# Changes to a minibinder against a Stage 0 sporulation protein A homolog

The target was the Stage 0 sporulation protein A homolog from *Sulfobacillus thermosulfidooxidans*, possibly just one domain of it.

Target sequence: MIRIMIIEDQSLVRDALVALLSLQPAIEVIGYAASGQEGVELVRNLKPDVVLLDIQMPRGDGIWATREIRRLCPDVRCLLLTTFAKDEYLRQGLAAGASGYVLKDTPTDEVVRAIEAVLEGKMWITPSMQARLSELFQQDALTERERKVLQLAQNGATNRQIAAALFLAEGSVKNLWTEIFSKLSAKNRVEAIAIAREKGII

Starting binder: SLPGLSGVPKETLSFLYEQLRELSDDGVISISVARRMMDIVFADLPNYDEYWDELEAWLRANPRATKEEFEEALRR

Backbone model:
């Protein structure tokens, strides 16, 4: 019997998860909580194998609880529940020590497979979520040419001057700016320079 | 060493290595991707910049590190 806990502030969602998972032959739901603080205390006392946590609880409560559970009870695996896979949730869950992510509308049999996988020491992440993380890991990875564009621009160079310095056509420099804006999530040159300086890219 | 890594599950380290290998050219570990990954996961650690400097030096000396070597280096 795999001993699980559920931490979810919305009672309708929590009660549905408890009911559906309790019907699974391999699963024993040993507790549930409506808040991160209550959940962390119960995990310390009950020592489940896996905790299902809503990442979307108010004020970052789900991320905080995940980090605390991992710190206090490192044998307990945390599987994060989310309505949709936002990049920030994926980043925050990795940073907190989560073992995987499950969408709230995931079929119960797939949730059971996720629970089993994380107990086997595997990260549970769908291919679409993995692709989003791959993009996140690369999003600030400016090419050397893109970095040089930003360096010249912060010193006041025009696109003509940048093109000349890099041995490019001006159209190529405009294309580089398009890529820089996308990679830094910047609306314009001024913002791109500010973001790059703040992140230590330049 | 990175003392904060005791809270990071082994599967997280393995996943990070697999992503680093996928995003690196010709089996040579990309320092820029490694930095981005470490910034995401460990930015909140005290003295992170010192820890990153040690890891970067190690990665440059071990550009084809295996999963086991990478995980070992992070746990130290």
């Amino acid at each position: 019997m795999i001993r699980i806990m559920i931490i979810e502030d919305q009672s309708l969602v929590r009660d549905a998860l408890v009911a559906l998972l309790s019907l699974q032959p391999a699963i024993e739901v040993i507790g549930y909580a409506a808040s991160g603080q209550e959940g962390v205390e119960l995990v310390r006392n009950l020592k489940p194998d896996v905790v299902l946590l809503d990442i979307q609880m108010p004020r970052g409560d789900g991320i905080w609880a995940t980090r605390e559970i991992r710190r206090l009870c490192p044998d307990v695996r945390c599987l994060l529940l989310t309505t949709f896979a936002k990049d920030e949730y994926l980043r925050q869950g990795l940073a907190a020590g989560a073992s995987g992510y499950v969408l709230k509308d995931t079929p119960t049999d797939e949730v059971v497979r996720a629970i089993e996988a994380v107990l086997e020491g595997k990260m549970w992440i769908t291919p679409s979520m993995q692709a989003r993380l791959s993009e996140l890991f690369q999003q600030d990875a400016l090419t050397e040419r893109e970095r040089k564009v930003l360096q010249l621009a912060q010193n006041g160079a025009t696109n003509r001057q940048i093109a000349a310095a890099l041995f490019l056509a001006e159209g190529s420099v405009k294309n580089l700016w398009t890529e820089i804006f996308s990679k830094l999530s910047a609306k314009n040159r001024v913002e791109a320079i500010a973001i790059a300086r703040e992140k230590g890219i330049i | 060493s990175l003392p904060g890594l005791s809270g990071v599950p082994k599967e997280t380290l393995s996943f990070l290595y697999e992503q680093l290998r996928e995003l690196s050219d010709d089996g040579v570990i990309s320092i820029s991707v490694a930095r981005r990954m470490m910034d995401i996961v460990f930015a909140d650690l005290p003295n992170y910049d010192e820890y990153w400097d040690e890891l970067e030096a190690w990665l440059r000396a071990n550009p084809r590190a295996t999963k086991e070597e990478f995980e070992e280096a992070l746990r130290r």

All structures and binding outcomes described here were computed, not measured.

## Glu11 to Phe

The binder with Glu11 changed to Phe was predicted to outbind the starting design by a wide margin. In the binder's first helix, Glu11 had formed a salt bridge with target Arg77 and a hydrogen bond to Ser99, while resting against Gly121 and Lys122. The ring gave up those polar bonds and lay across target Ala98, Ser99 and Met123, which suggests that covering this patch was worth more than pairing a charge at its edge. Farther away, binder Ser32 reached target Leu142 and binder Trp52 bonded to the backbone of target Lys199. This mutant became the best design so far.

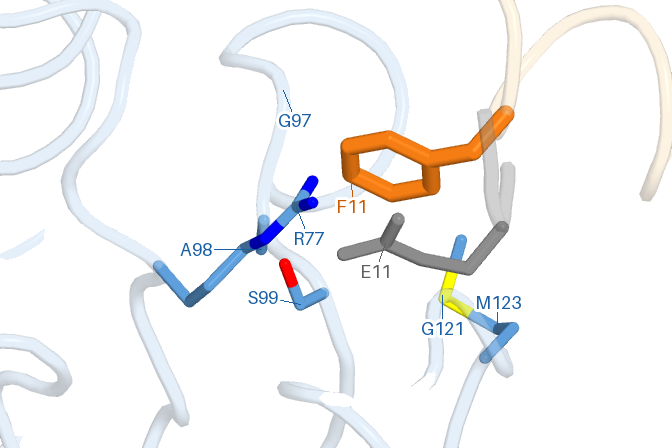
Glu11 to Phe near target Arg77, Ser99 and Met123, with the old binder laid onto the new pose, the old side chain in gray, the new one in orange and target residues in blue. In every panel, a dashed line is a polar contact in that particular model; the text counts only contacts that most of the models share.

## Leu16 to Phe, Gln19 to Ile, Ser32 to Ala and Arg60 to Ser

These changes left the binder much weaker in the prediction and were dropped. Binder Phe16 and Ile19 still touched target Phe137, but isoleucine could not make the glutamine's hydrogen bond to target Gln130. In the second helix, Ala32 lost the serine's contact with target Ala141 and Leu142. In the third, Ser60 escaped the like charge of target Arg147 but lost the hydrogen bonds to the backbone of target Gly200 and Ile201. Any of these losses could have contributed.

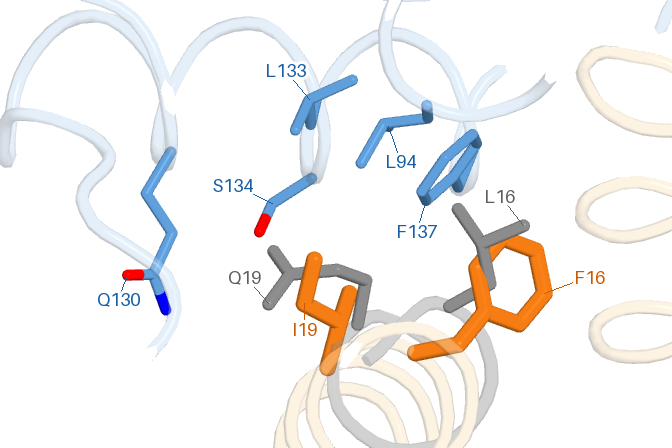
Gln19 to Ile and Leu16 to Phe, with target Gln130, Leu133 and Phe137.

## Thr12 to Ile

Changing Thr12 to Ile probably impaired binding severely, according to the prediction. The threonine, in the binder's first helix, had only grazed target Leu94 and Gly97, and the mutant could not be placed reliably on the target. Such light contact did not explain the size of the loss, though the extra bulk or the missing hydroxyl may have mattered. Thr12 stayed.

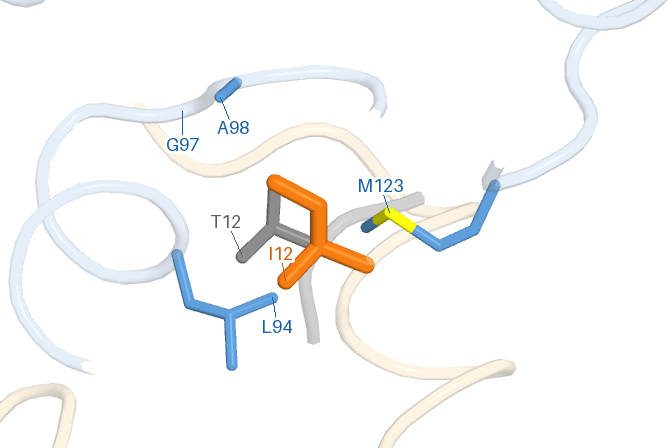
Thr12 to Ile, with target Leu94, Gly97 and Met123.

## Phe11 to Tyr, Gln19 to Ser, Glu22 to Gln and Arg60 to Ile

This mutant was predicted to fall far short of the best design so far, and was discarded. No trustworthy complex emerged. Tyrosine added a hydroxyl to the binder ring that had covered target Met123, serine shortened the side chain that had reached target Gln130 and Phe137, and isoleucine replaced the arginine that had bonded to the target's C-terminal backbone. Binder Glu22 had made no lasting contact. No single change could be blamed.

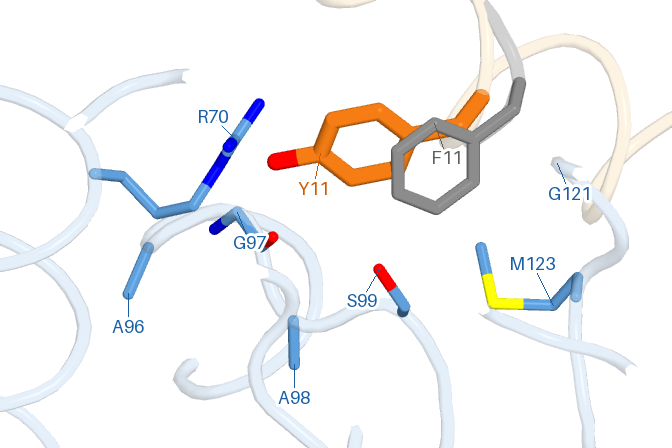
Phe11 to Tyr, with target Ala98, Ser99, Gly121 and Met123.

## Gln19 to Asn

Gln19 to Asn left an about equally good binder in the model. The shorter amide still hydrogen-bonded to target Gln130 and leaned on Phe137, so it appeared to do the same job. Elsewhere, binder Arg60 lost its bond to the backbone of target Ile201. Gln19 was retained.

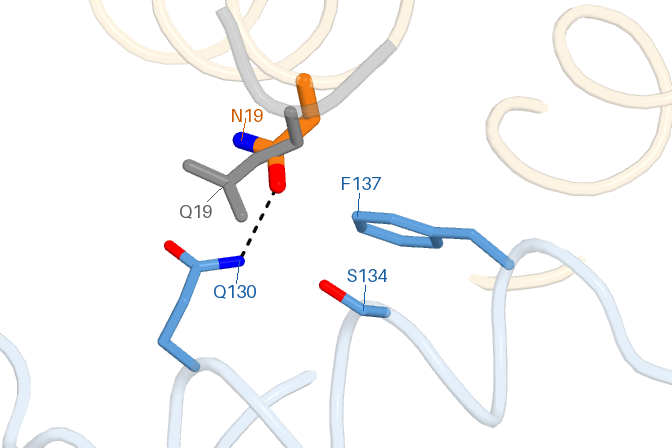
Gln19 to Asn, with target Gln130, Ser134 and Phe137.

## Phe15 to Leu

Replacing Phe15 with Leu was predicted to impair binding badly. From the binder's first helix, the ring had sat among target Leu94, Met123, Ile125 and Leu133, and without it the binder found no convincing position. Leucine is also hydrophobic, so the likely lesson was that this pocket needed the size and flat shape of the ring as well. Phe15 stayed.

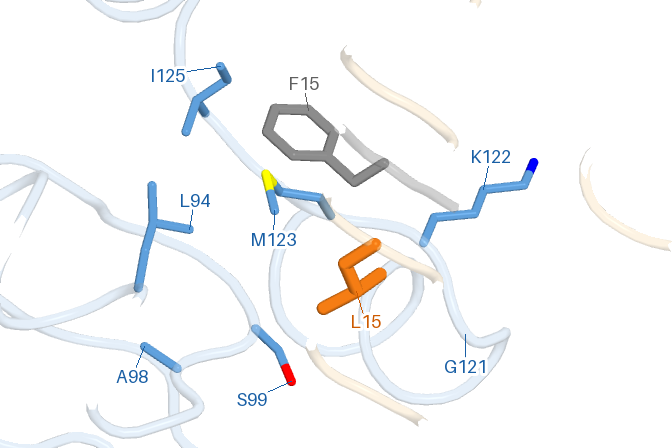
Phe15 to Leu, with target Leu94, Met123 and Ile125.

## Asp39 to Leu

The binder with Asp39 changed to Leu greatly underperformed the best design so far in the prediction. The aspartate, in the second helix, had just brushed target Lys199, and the leucine made no stable contact. Binder Arg35 also lost its bond to the Lys199 backbone, while binder Gln19 and Ser32 came away from target Phe137 and Leu142, respectively. A negative charge near the lysine may have helped to seat this helix. Asp39 was kept.

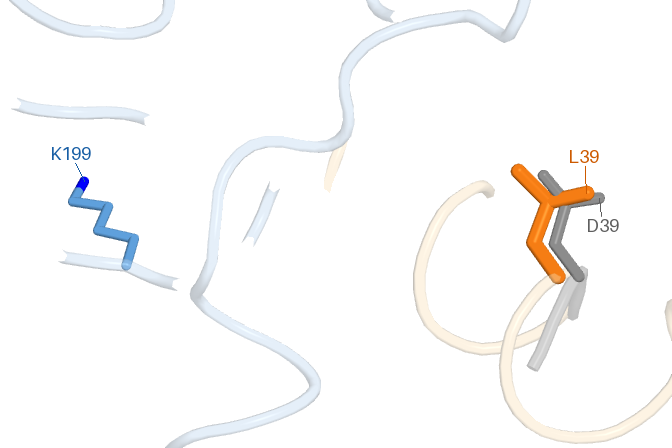
Asp39 to Leu, with target Lys199.

## Asp25 to Glu, Ile40 to Val and Glu56 to Arg

Together these changes left the binder much stronger, as modelled, and the mutant became the best design so far. Glu25, in a binder loop, just reached target Glu144, where the aspartate had made no regular contact. Val40, in the second helix, kept the isoleucine's packing on target Leu136 and Phe137 but not on Arg91. Arg56, in the third, lay against target Gly200 as the glutamate had, and binder Arg60 moved its backbone bond from target Ile201 to Ile202. An arginine might suit the target's C-terminal carbonyls better than an acid, but these modest shifts did not account for the gain or single out a change.

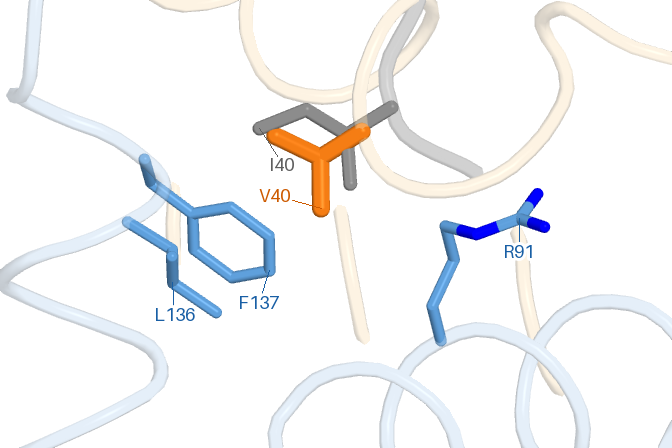
Ile40 to Val, with target Arg91, Leu136 and Phe137.

## Leu16 to Gln, Leu23 to Val and Phe42 to Leu

This combination probably impaired binding heavily, the model indicated, and it was not carried forward. Binder Leu16 had packed against target Phe137, Leu23 against Gln138 and Phe42 against Ala95. The mutant had no dependable placement. Each change made a hydrophobic side chain smaller or more polar, so the packing may have been thinned in several places at once.

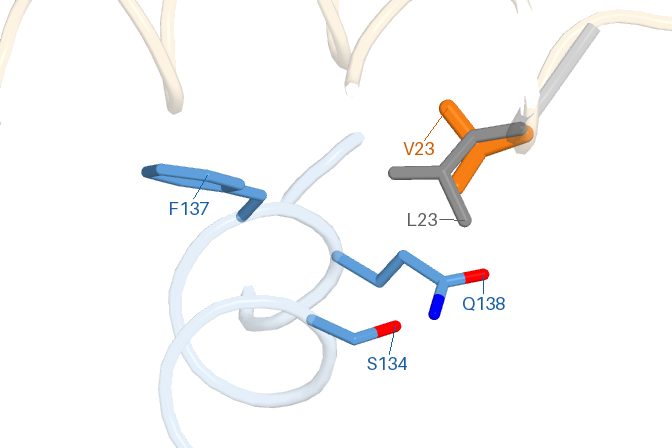
Leu23 to Val near target Phe137 and Gln138, with the mutant laid onto the earlier design's pose.

## Gln19 to Asn with Glu25, Val40 and Arg56 in place

In this background, the binder with Gln19 changed to Asn was predicted to lag far behind the best design so far. Here the glutamine had only packed on target Phe137, and asparagine kept that contact while adding a hydrogen bond to Gln130. Binder Arg35 lost touch with target Ile201, which hardly explained so large a drop. An extra hydrogen bond was evidently no guarantee of a better prediction, and Gln19 stayed.

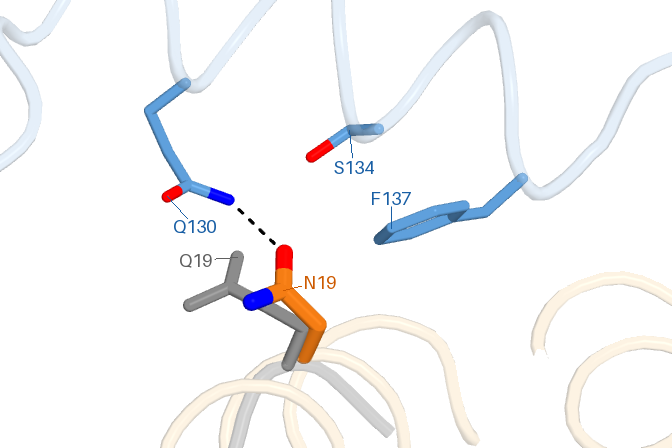
Gln19 to Asn, with target Gln130, Ser134 and Phe137.

## Pro3 to Ser

Pro3 to Ser left predicted binding about the same. Neither residue made a persistent contact with the target from the binder's N-terminal loop, which fitted the lack of effect. The change was not adopted.

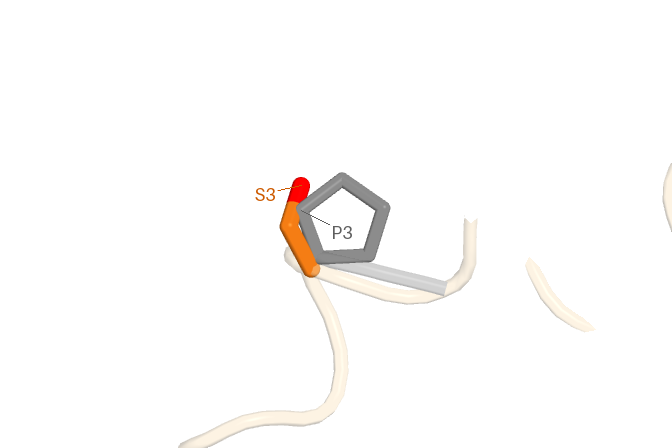
Pro3 to Ser, with no target residue close enough to be drawn.

## Phe15 to Arg, Gln19 to Phe, Val40 to Ile and Val41 to Ile

These changes were predicted to impair binding sharply and were set aside. No reliable complex was obtained. Arginine put a charge where the binder's ring had filled the pocket at target Leu94, Met123, Ile125 and Leu133, a plausible cause given the result with leucine. However, the other changes added bulk where binder residues 19 and 40 had met target Phe137 and residue 41 had met Leu94 and Ala95, so crowding was also possible.

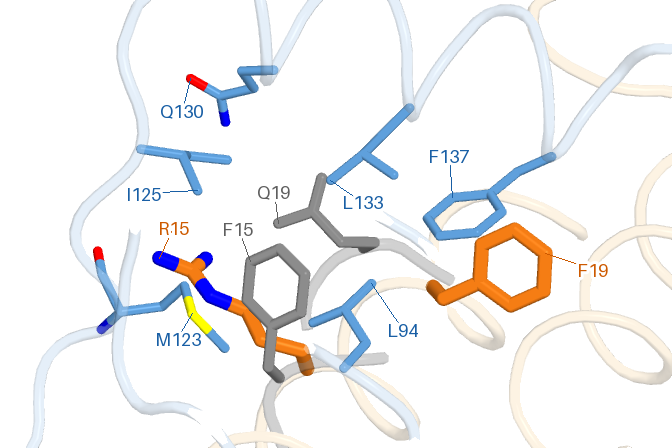
Phe15 to Arg and Gln19 to Phe near target Leu94, Met123, Leu133 and Phe137, with the mutant laid onto the earlier design's pose.

## Pro9 to Phe, Phe11 to Leu, Glu25 to Arg and Arg36 to Lys

This mutant underperformed the best design so far in the prediction and was not kept. Binder Pro9 had rested on target Gly97, whereas Phe9 only skimmed Ala95. Leu11 touched target Arg77 in place of the patch from Ala98 to Met123 that the ring had covered. Arg25 lost the glutamate's slight contact with target Glu144, despite the complementary charge. Lys36 kept the arginine's contacts with target Phe137 and Gln139 but not its bond to the Leu136 backbone. The loss could have been shared among these changes.

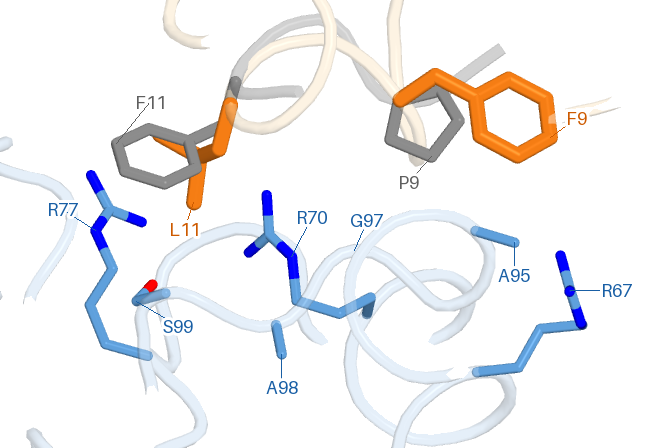
Phe11 to Leu and Pro9 to Phe, with target Arg77, Ala95, Gly97 and Ser99.

## Pro3 to Ser, Gln19 to Asn, Ala43 to Gly and Asp53 to Ala

This set left the binder stronger in the prediction, making it the best design so far. Asn19 again added a hydrogen bond to target Gln130 while staying against Phe137, and binder Val40 loosened from Phe137. Binder positions 3 and 43, in loops, and 53, in the third helix, had no sustained target contact before or after. Since Asn19 alone had been predicted to hurt this same design and Ser3 alone had made little difference, the contacts did not explain the gain. An indirect effect on the binder's shape was possible.

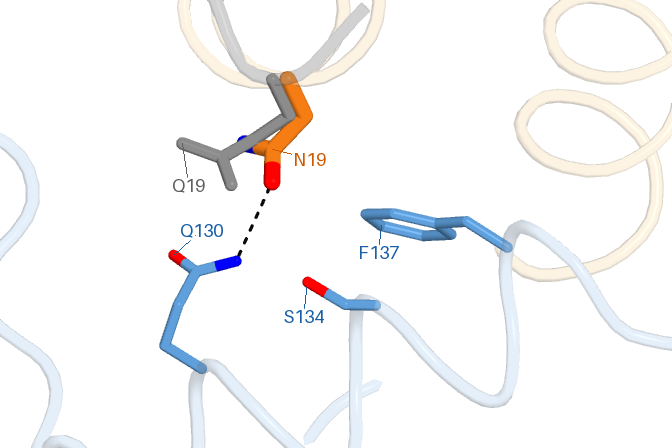
Gln19 to Asn, with target Gln130, Ser134 and Phe137.

## Phe11 to Asp, Phe15 to Asn, Val40 to Ile and Arg56 to Glu

These changes probably impaired binding drastically, by the model's estimate, and were rejected. The mutant could not be positioned with confidence. Both binder rings flanking target Met123 had become small polar residues, presumably ill-suited to that hydrophobic surface. Glutamate also replaced binder Arg56, which by then bonded to the backbone of target Gly200 and Ile202, and isoleucine replaced the lightly touching Val40. Their separate effects remained unknown.

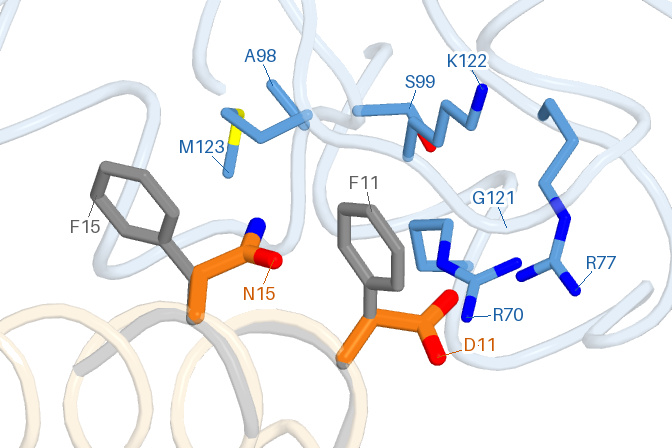
Phe15 to Asn and Phe11 to Asp near target Ser99, Gly121 and Met123, with the mutant laid onto the earlier design's pose.

## What the predictions favored for this target

The best design overall carried Ser3, Phe11, Asn19, Glu25, Val40, Gly43, Ala53 and Arg56. It was predicted to bind far better than the start, with a confidently modelled interface.

Final binder: SLSGLSGVPKFTLSFLYENLRELSEDGVISISVARRMMDVVFGDLPNYDEYWAELRAWLRANPRATKEEFEEALRR

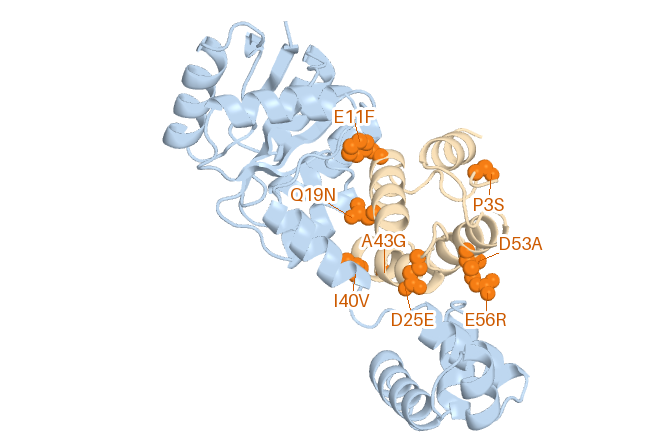
The whole final complex, with the target in pale blue, the binder in pale orange and side chains that differ from the start as orange spheres.

Above all, the predictions favored phenylalanine at binder positions 11 and 15, one lying over target Ser99 and Gly121 to Met123, the other in the pocket of Leu94, Met123, Ile125 and Leu133. Between them, they favored the small, polar Thr12, which ended up bonded to the backbone of target Leu94.

The favored design surrounded target Phe137 with binder Leu16, Asn19, Arg36 and Met37, and set the hydrophobic Val41 and Phe42 against target Ala95. Position 19 suited an amide, though the better length depended on the rest of the binder. Hydrogen-bond donors addressed the target's exposed backbone: binder Arg36 at Leu136 and Gln139, Ser32 at Leu142, Arg35 and Trp52 at Lys199, and Arg56 at Gly200 and Ile202. Most of these roles were inferred from contacts and never tested singly.

The clearest things to avoid, in these predictions, were shrinking Phe15, returning position 11 to glutamate, and replacing Thr12 with isoleucine or Asp39 with leucine, even though those last two residues had scarcely touched the target.